# Antibody Fv variants against the biofilm growth-associated repressor

Target, the biofilm growth-associated repressor from Pseudomonadota: MNTYSDQDFESMAQALSALSHDNRLRIVHWLAKPEQHFPPQVDGDLVSDGVCVGFITEKIGLKQPTVTNHMKVLQEAGLVKSKRIKNWVFYKLQEDRLRHLLESVHVLTGSKHST

Starting Fv, with VH and VL each numbered sequentially: VH: EVQLVESGGGLVQPGGSLRLSCAASGFTFSDFAMNWVRQAPGKGLEWVGEIGSKMKKYTTHYAESVKGRFTISRDDSKNSLYLQMNSLKTEDTAVYYCARLGLGNDQTDDPEERMAPWGQGTTVTVSS VL: DIVMTQTPLSLSVTPGQPASISCKSSQSLVNPFGFTDLNWVLQKPGQSPQRLIYEVSKRDSGVPDRFSGSGSGTDFTLKISRVEAEDVGVYYCMQARNGYTFGQGTKLEIK

Computed backbone of the complex, before any changes:
């Protein structure tokens, strides 16, 4: 079932490119289990609202504009969702979308894709 | 307020050329793919083409009916989208709309990213 | 090319009564990320089109909850639980799976 369009390849390539950076992989890893990697937040719940950009910045050790750009790359690729609460931006991993992407990539190789 | 305003429509003979413009305001234009959609008199909507955002490196895609004749471009510094129409046919007679059709807005809770604005349209008449 | 087929093409409804519009695609609209790329667009008389529903069932901001979308794969339905006078216009389904394709449109009128 290899009925992918040119648009599909472009979208999949954008998402894979977004993951093709060591710092963005670290961020994805942390956002997959945020309670294991970040302390409780005051204004947002780590699980239901996501991780504040400030906590990501502190943990990764980069300047906040650089982290914000990494998050934008991930968000435009559909891998994270953002939410604004007061003056802060929170990021949540889109786990189902990442899983579907990886399954779709797996299918490209002729691998089994059944339940 | 988000606005898309088309201009440049008019009367042109078959085989002629025309350039449409769309002025955007009220959102970060460079972040979004932009589309042209047309509607022939008394007919339904027909997608014409799309130009990607800056992040997508402005990749273009076209409906088969216009491929090779129409070119979509944009100037993010002017918040403007363009449609160059060459080798016009009577079948190209329509109201042309500028629109955001993409689904990237579902990736965020930001209302700006979920908007799907359309302009008011500009009329192109191709007649001998 | 993905073909979108709407039924009915015209619908005349007494105010307060329900309406239902069917849309069928020639191919699955599920993309590699698990989204189903099906939207509903309304064009009211004399106005530009406006999106009502995206990703099958998600209402745009300001769209009344009497509008509901459903379906999967290739078969989709838009329902209006109680039609109001302001609902008149032409309804289009639109696929966004590969390029964009609109159905033929369903004209909704008040009886």
């Amino acid at each position: 079932m290899n009925t992918y369009s040119d648009q599909d390849f472009e979208s999949m390539a954008q998402a894979l490119s977004a993951l093709s950076h060591d710092n963005r992989l670290r961020i994805v890893h942390w956002l997959a289990k945020p309670e294991q990697h970040f302390p409780p937040q005051v204004d947002g719940d780590l699980v239901s609202d996501g991780v504040c950009v400030g906590f990501i910045t502190e943990k990764i050790g980069l300047k906040q504009p650089t982290v914000t750009n990494h998050m934008k790359v991930l968000q435009e690729a559909g891998l994270v969702k953002s939410k604004r609460i007061k003056n802060w931006v929170f990021y949540k991993l889109q786990e189902d979308r990442l899983r579907h992407l990886l399954e779709s990539v797996h299918v490209l190789t002729g691998s089994k894709h059944s339940t | 307020e988000v606005q898309l305003v088309e201009s440049g429509g008019g009367l042109v003979q078959p085989g002629g050329s025309l350039r449409l413009s769309c002025a955007a305001s009220g959102f970060t234009f460079s972040d979004f793919a932009m589309n042209w959609v047309r509607q022939a008199p008394g007919k339904g909507l027909e997608w014409v083409g799309e130009i990607g955002s800056k992040m997508k490196k402005y990749t273009t895609h076209y409906a088969e009916s216009v491929k090779g004749r129409f070119t979509i471009s944009r100037d993010d510094s002017k918040n403007s989208l363009y449609l160059q129409m060459n080798s016009l046919k009577t079948e190209d007679t329509a109201v042309y709309y500028c629109a955001r059709l993409g689904l990237g807005n579902d990736q965020t809770d930001d209302p700006e990213e979920r908007m799907a604005p359309w302009g008011q349209g500009t009329t192109v008449t191709v007649s001998s | 090319d993905i073909v979108m087929t709407q039924t009915p093409l015209s619908l005349s409804v007494t105010p307060g009564q329900p309406a239902s519009i069917s849309c069928k695609s020639s191919q699955s609209l599920v993309n590699p990320f698990g989204f189903t790329d099906l939207n509903w667009v309304l064009q009211k008389p004399g106005q530009s089109p406006q999106r009502l529903i995206y990703e099958v069932s998600k209402r745009d901001s300001g769209v009344p909850d009497r509008f509901s979308g459903s379906g999967s794969g290739t078969d989709f339905t838009l329902k209006i639980s109680r039609v109001e006078a302001e609902d008149v216009g032409v309804y289009y389904c639109m696929q966004a799976r590969n390029g964009y394709t609109f159905g033929q449109g369903t004209k909704l009128e008040i009886k």

The structures and binding outcomes here are all predictions, with no experimental measurements behind them.

## CDR-L1 and the target helices

Trial 1 logged VL P32V, and predicted affinity improved. The starting Fv could not be placed reliably on the target. In the variant, the valine sat against target D8, M12, L101 and S104, and its backbone hydrogen-bonded to S104 and the L101 backbone. Proline lacks a backbone NH and restricts the loop, so removing it plausibly allowed this fit. The variant became the parent sequence, the baseline for further swaps.

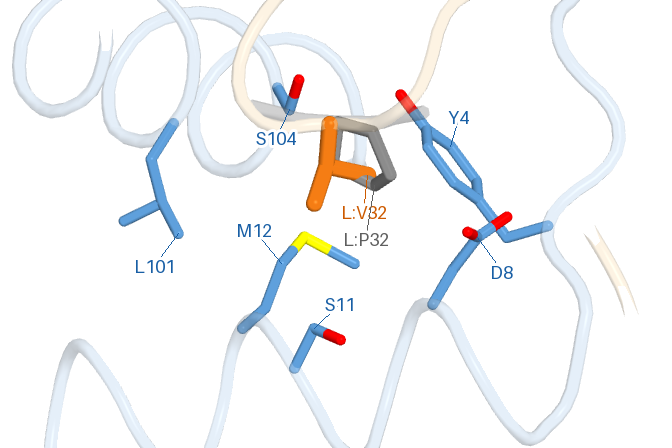
VL P32V near target D8, M12, L101 and S104, with the old side chain gray, the new one orange and target residues blue. Dashes in these pictures mark polar contacts in a single prediction; the text goes by what most predictions agree on, which may be fewer bonds.

## CDR-H3, the target strand and the VL loops

Trial 2 examined VH D109P, and the result was a large loss in predicted binding. The aspartate had rested against K83 on a target strand, whereas the variant had no reliable placement. Proline may have distorted the loop where it met that strand. The swap was dropped.

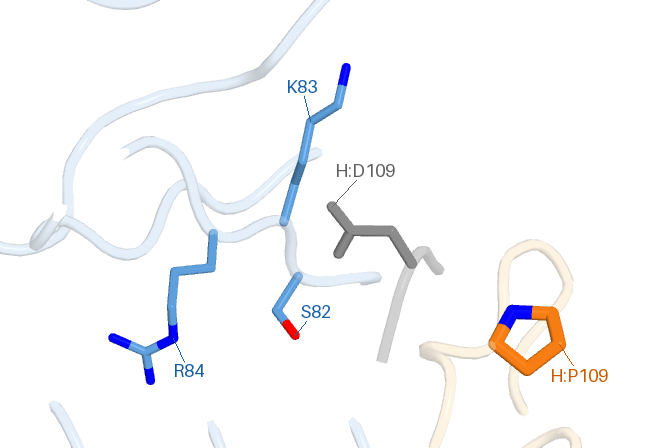
VH D109P, laid onto the parent pose, beside target S82, K83 and R84.

Following VH Q107S with VL F35D/A96L in trial 3, the modelled complex was about as stable as before. VH S107 made backbone hydrogen bonds to target Q75 and S82, where glutamine had only grazed the surface. VL D35 replaced packing against target R97 with a salt bridge, while VL L96 lost a backbone hydrogen bond to target Q7. These changes may have offset one another, and none was kept.

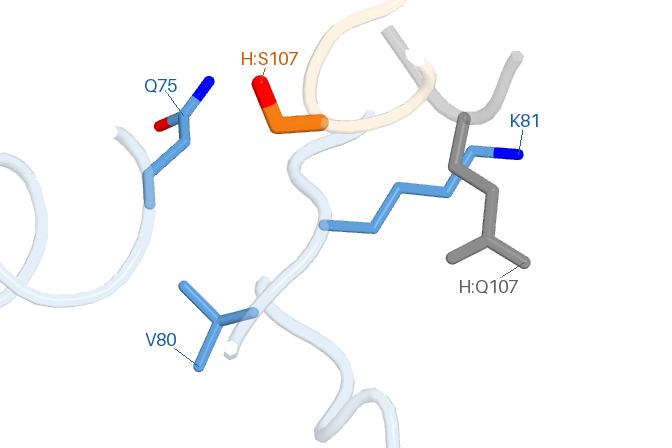
VH Q107S near target Q75, V80 and K81, with the parent laid onto the variant's pose.

Trial 4 logged VH D110N, and predicted affinity rose. The aspartate had made no lasting contact. Asparagine lay against target K83 and R84 and hydrogen-bonded to the R84 backbone, perhaps because its amide can donate a hydrogen bond where a carboxylate cannot. VH Q107 also engaged target Q75, and VH E113 gained a salt bridge to target R84. The swap joined the parent sequence.

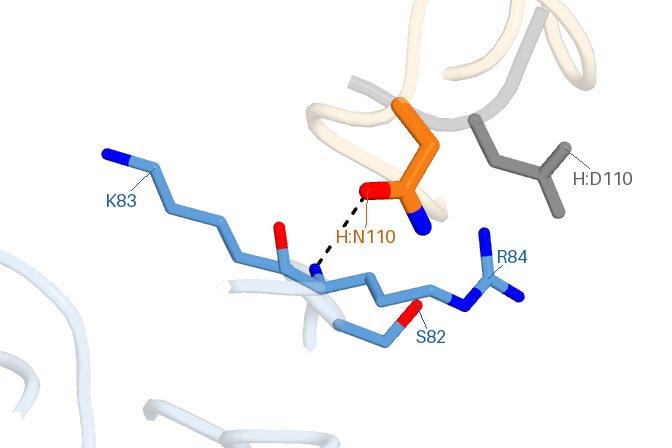
VH D110N beside target S82, K83 and R84.

Trial 5 tested VH N110Y, giving a loss in predicted binding relative to the parent sequence. Tyrosine still touched and hydrogen-bonded to target R84, but gave up the bond to its backbone and the packing against K83. The contacts just gained by VH Q107 and E113 also disappeared, suggesting that the ring shifted the loop. Asparagine stayed.

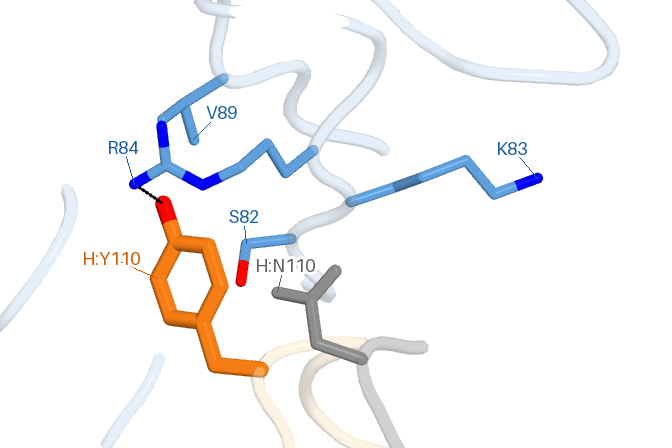
VH N110Y beside target S82, K83, R84 and V89.

After VH D106E with VL F33H/E55Q in trial 6, the complex was predicted to be far less stable. All three original residues had contacted target R97: the acids through salt bridges, and VL F33 through packing that extended to target S11 and L101. The variant had no dependable pose, so the loss could not be traced to one swap. The set was discarded.

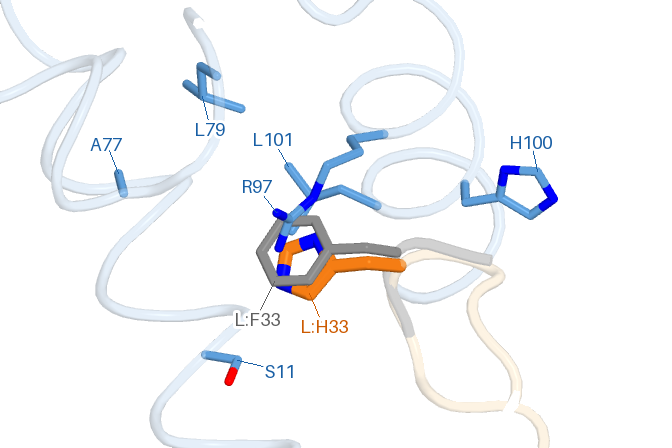
VL F33H near target S11, R97, H100 and L101.

## CDR-H3 around target E76 and R84

Trial 7 logged VH D106F, and computed affinity improved. The aspartate had formed a salt bridge with target R97 and a backbone hydrogen bond to Q94. Phenylalanine instead lay against target Q75 and E76, whose side-chain carbons can support a ring. VH N105 gained hydrogen bonds to target S11 and Q14 and packing against A77, although VH Q107 and N110 lost some contacts. The benefit may therefore have come partly from a reseated loop. The swap was kept.

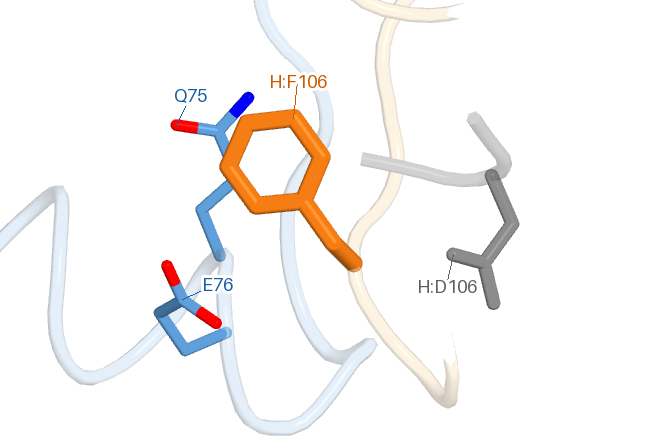
VH D106F near target Q75 and E76, with the parent laid onto the variant's pose.

Trial 8 examined VH F106L with VL G34Y/R97N, and predicted binding fell far below that of the parent sequence. Leucine still met target Q75 and E76, and tyrosine added packing against target H100. However, salt bridges from VL R97 to target D8 and from VL E55 to target R97 vanished, as did the backbone bond between VL V32 and target L101. These losses probably outweighed the new contacts, though no swap was isolated. None was retained.

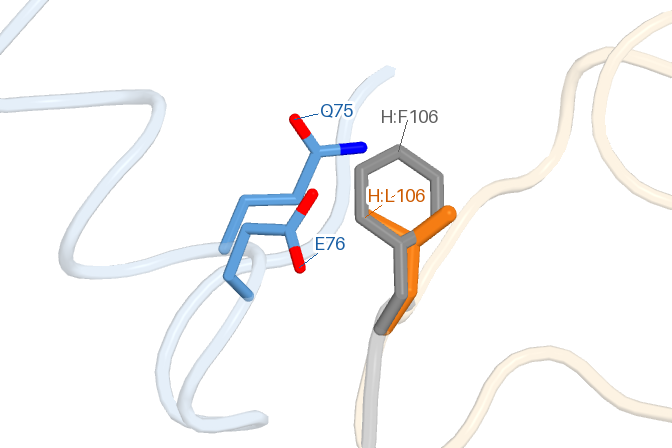
VH F106L beside target Q75 and E76.

Following VH N110W in trial 9, the modelled complex was much less stable. Asparagine had touched target K83 and hydrogen-bonded to S82 and the R84 backbone, while tryptophan merely leaned on R84. VH E112 also lost its salt bridge to that arginine. As with tyrosine, a bulky ring seemed a poor substitute for a small amide along the strand, and the swap was dropped.

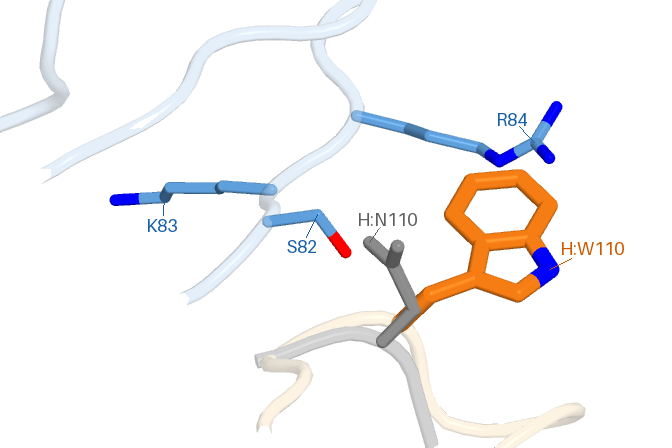
VH N110W beside target S82, K83 and R84.

## Loops around the target's N-terminal region

Trial 10 logged VL N98D, and predicted affinity was essentially maintained. Both of these similarly shaped residues rested against target S5, so the added charge appeared to matter little. The parent sequence was unchanged.

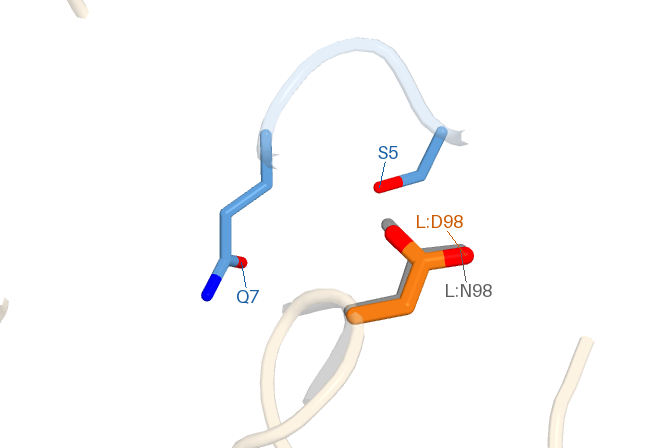
VL N98D near target S5 and Q7.

Trial 11 tested VH N105I, and the result was weaker predicted binding. Isoleucine sat against target A77 and G78 but lost asparagine's hydrogen bonds to S11 and Q14, along with the backbone pairing to G78. A hydrocarbon side chain cannot satisfy those polar partners, which likely explained the loss. Asparagine was retained.

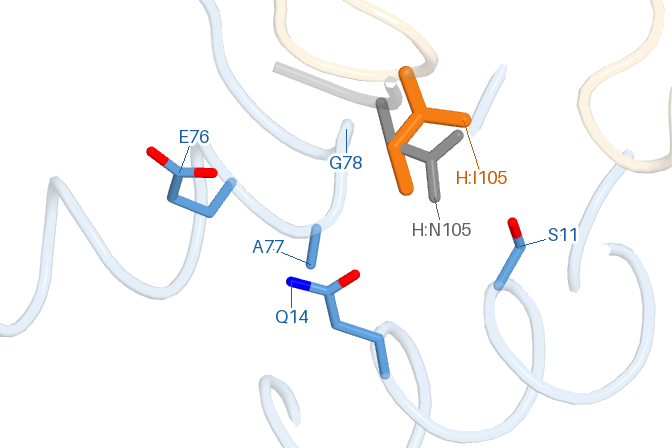
VH N105I among target S11, Q14, A77 and G78.

With VH K56Y and VL A96T/R97Y in trial 12, the complex was predicted to be far less stable. In the parent sequence, VH K56 had hydrogen-bonded to target Q14, the VL A96 backbone had bonded to target Q7, and VL R97 had paired with target D8. No reliable pose remained, and the set was dropped. Trial 8 had also removed VL R97, which suggested, without proving, that its salt bridge mattered.

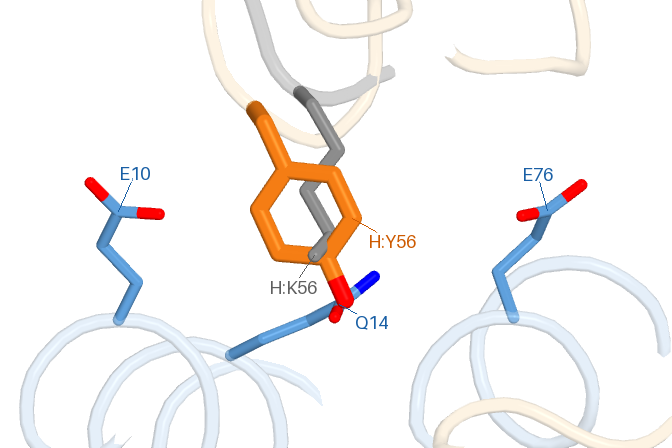
VH K56Y, laid onto the parent pose, near target E10, Q14 and E76.

## CDR-H2, CDR-H3 and CDR-L1 across the helices

Trial 13 logged VH M55N/K56N with VL F35T, and predicted affinity improved. VH M55 had lain against target K72, V73 and E76, whereas asparagine both touched and hydrogen-bonded to E76. VH N56 gave up lysine's contact with target Q14, VL T35 only brushed target R97, and salt bridges to target R84 and R97 were lost elsewhere. The new hydrogen bond may have helped, but the contacts did not readily explain the gain. All three swaps were carried forward.

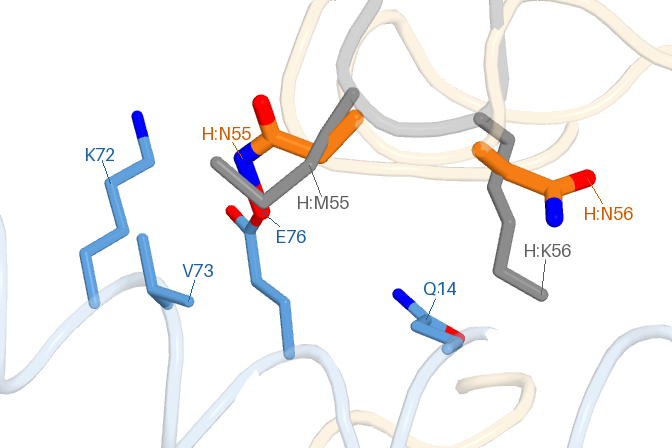
VH M55N/K56N near target Q14, K72, V73 and E76.

Trial 14 examined VH N105L, giving a loss in predicted binding. Leucine preserved the backbone pairing with target G78 and touched S11, Q14 and A77, but made no side-chain hydrogen bonds. Together with the isoleucine result, this pointed to the amide's bonds with target S11 and Q14 as the useful feature. The swap was not kept.

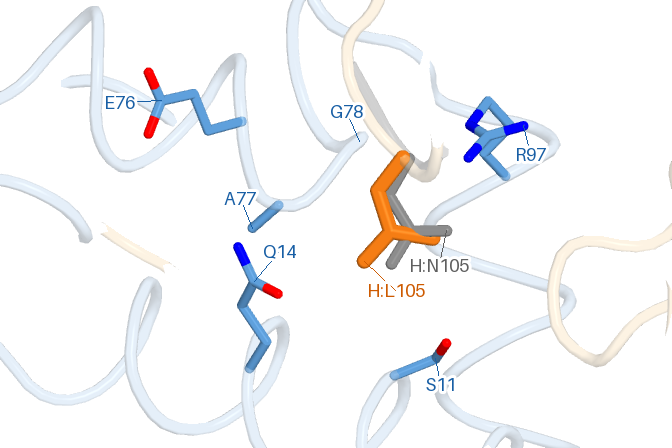
VH N105L among target S11, Q14, A77 and G78.

Following VH N105I/Q107D with VL V32S in trial 15, the modelled complex was far less stable and had no dependable pose. VH N105I had already been unfavorable alone. VH Q107 had rested against target G78, K81 and R97, and VL V32 against a patch including target M12 and L101, which a small polar serine would probably cover poorly. Their shares of the loss could not be separated, and the set was discarded.

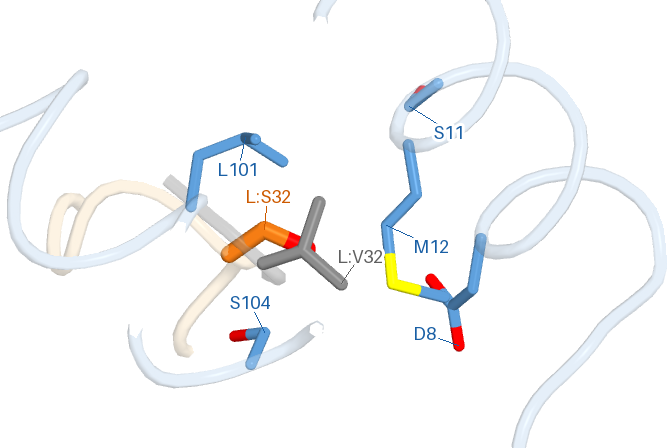
VL V32S, laid onto the parent pose, near target D8, M12, L101 and S104.

## The whole interface

The best design carried VH M55N/K56N/D106F/D110N and VL P32V/F35T. It had a confidently modelled interface and was predicted to bind far better than the starting Fv.

Its sequence: VH: EVQLVESGGGLVQPGGSLRLSCAASGFTFSDFAMNWVRQAPGKGLEWVGEIGSKNNKYTTHYAESVKGRFTISRDDSKNSLYLQMNSLKTEDTAVYYCARLGLGNFQTDNPEERMAPWGQGTTVTVSS VL: DIVMTQTPLSLSVTPGQPASISCKSSQSLVNVFGTTDLNWVLQKPGQSPQRLIYEVSKRDSGVPDRFSGSGSGTDFTLKISRVEAEDVGVYYCMQARNGYTFGQGTKLEIK

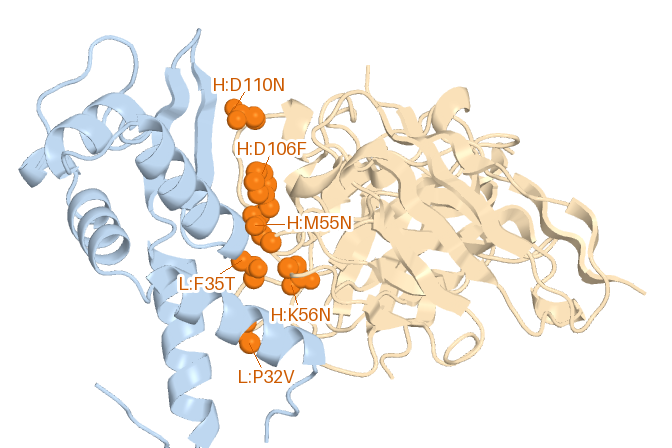
The whole final complex, with the target pale blue, the binder pale orange and side chains that differ from the start as orange spheres.

The predictions favored an interface carried by CDR-L1 and CDR-H3. In VL, that meant a compact hydrophobic residue with a free backbone NH at position 32, against target M12 and L101, with F33 packed alongside. A positive charge at VL 97 facing target D8 also appeared useful, although that evidence came from combined swaps. In VH, the preferences were a small amide at 105 for target S11 and Q14, an aromatic ring at 106 over target Q75 and E76, and another small amide at 110 for the target R84 backbone. VH D109 completed the strand contact, pairing with the target S82 backbone and forming a salt bridge with K81.

The predictions disfavored proline at VL 32 or VH 109, aliphatic side chains at VH 105 and large rings at VH 110. At VH 105 and 110, packing did not appear to compensate for the loss of well-placed hydrogen bonds.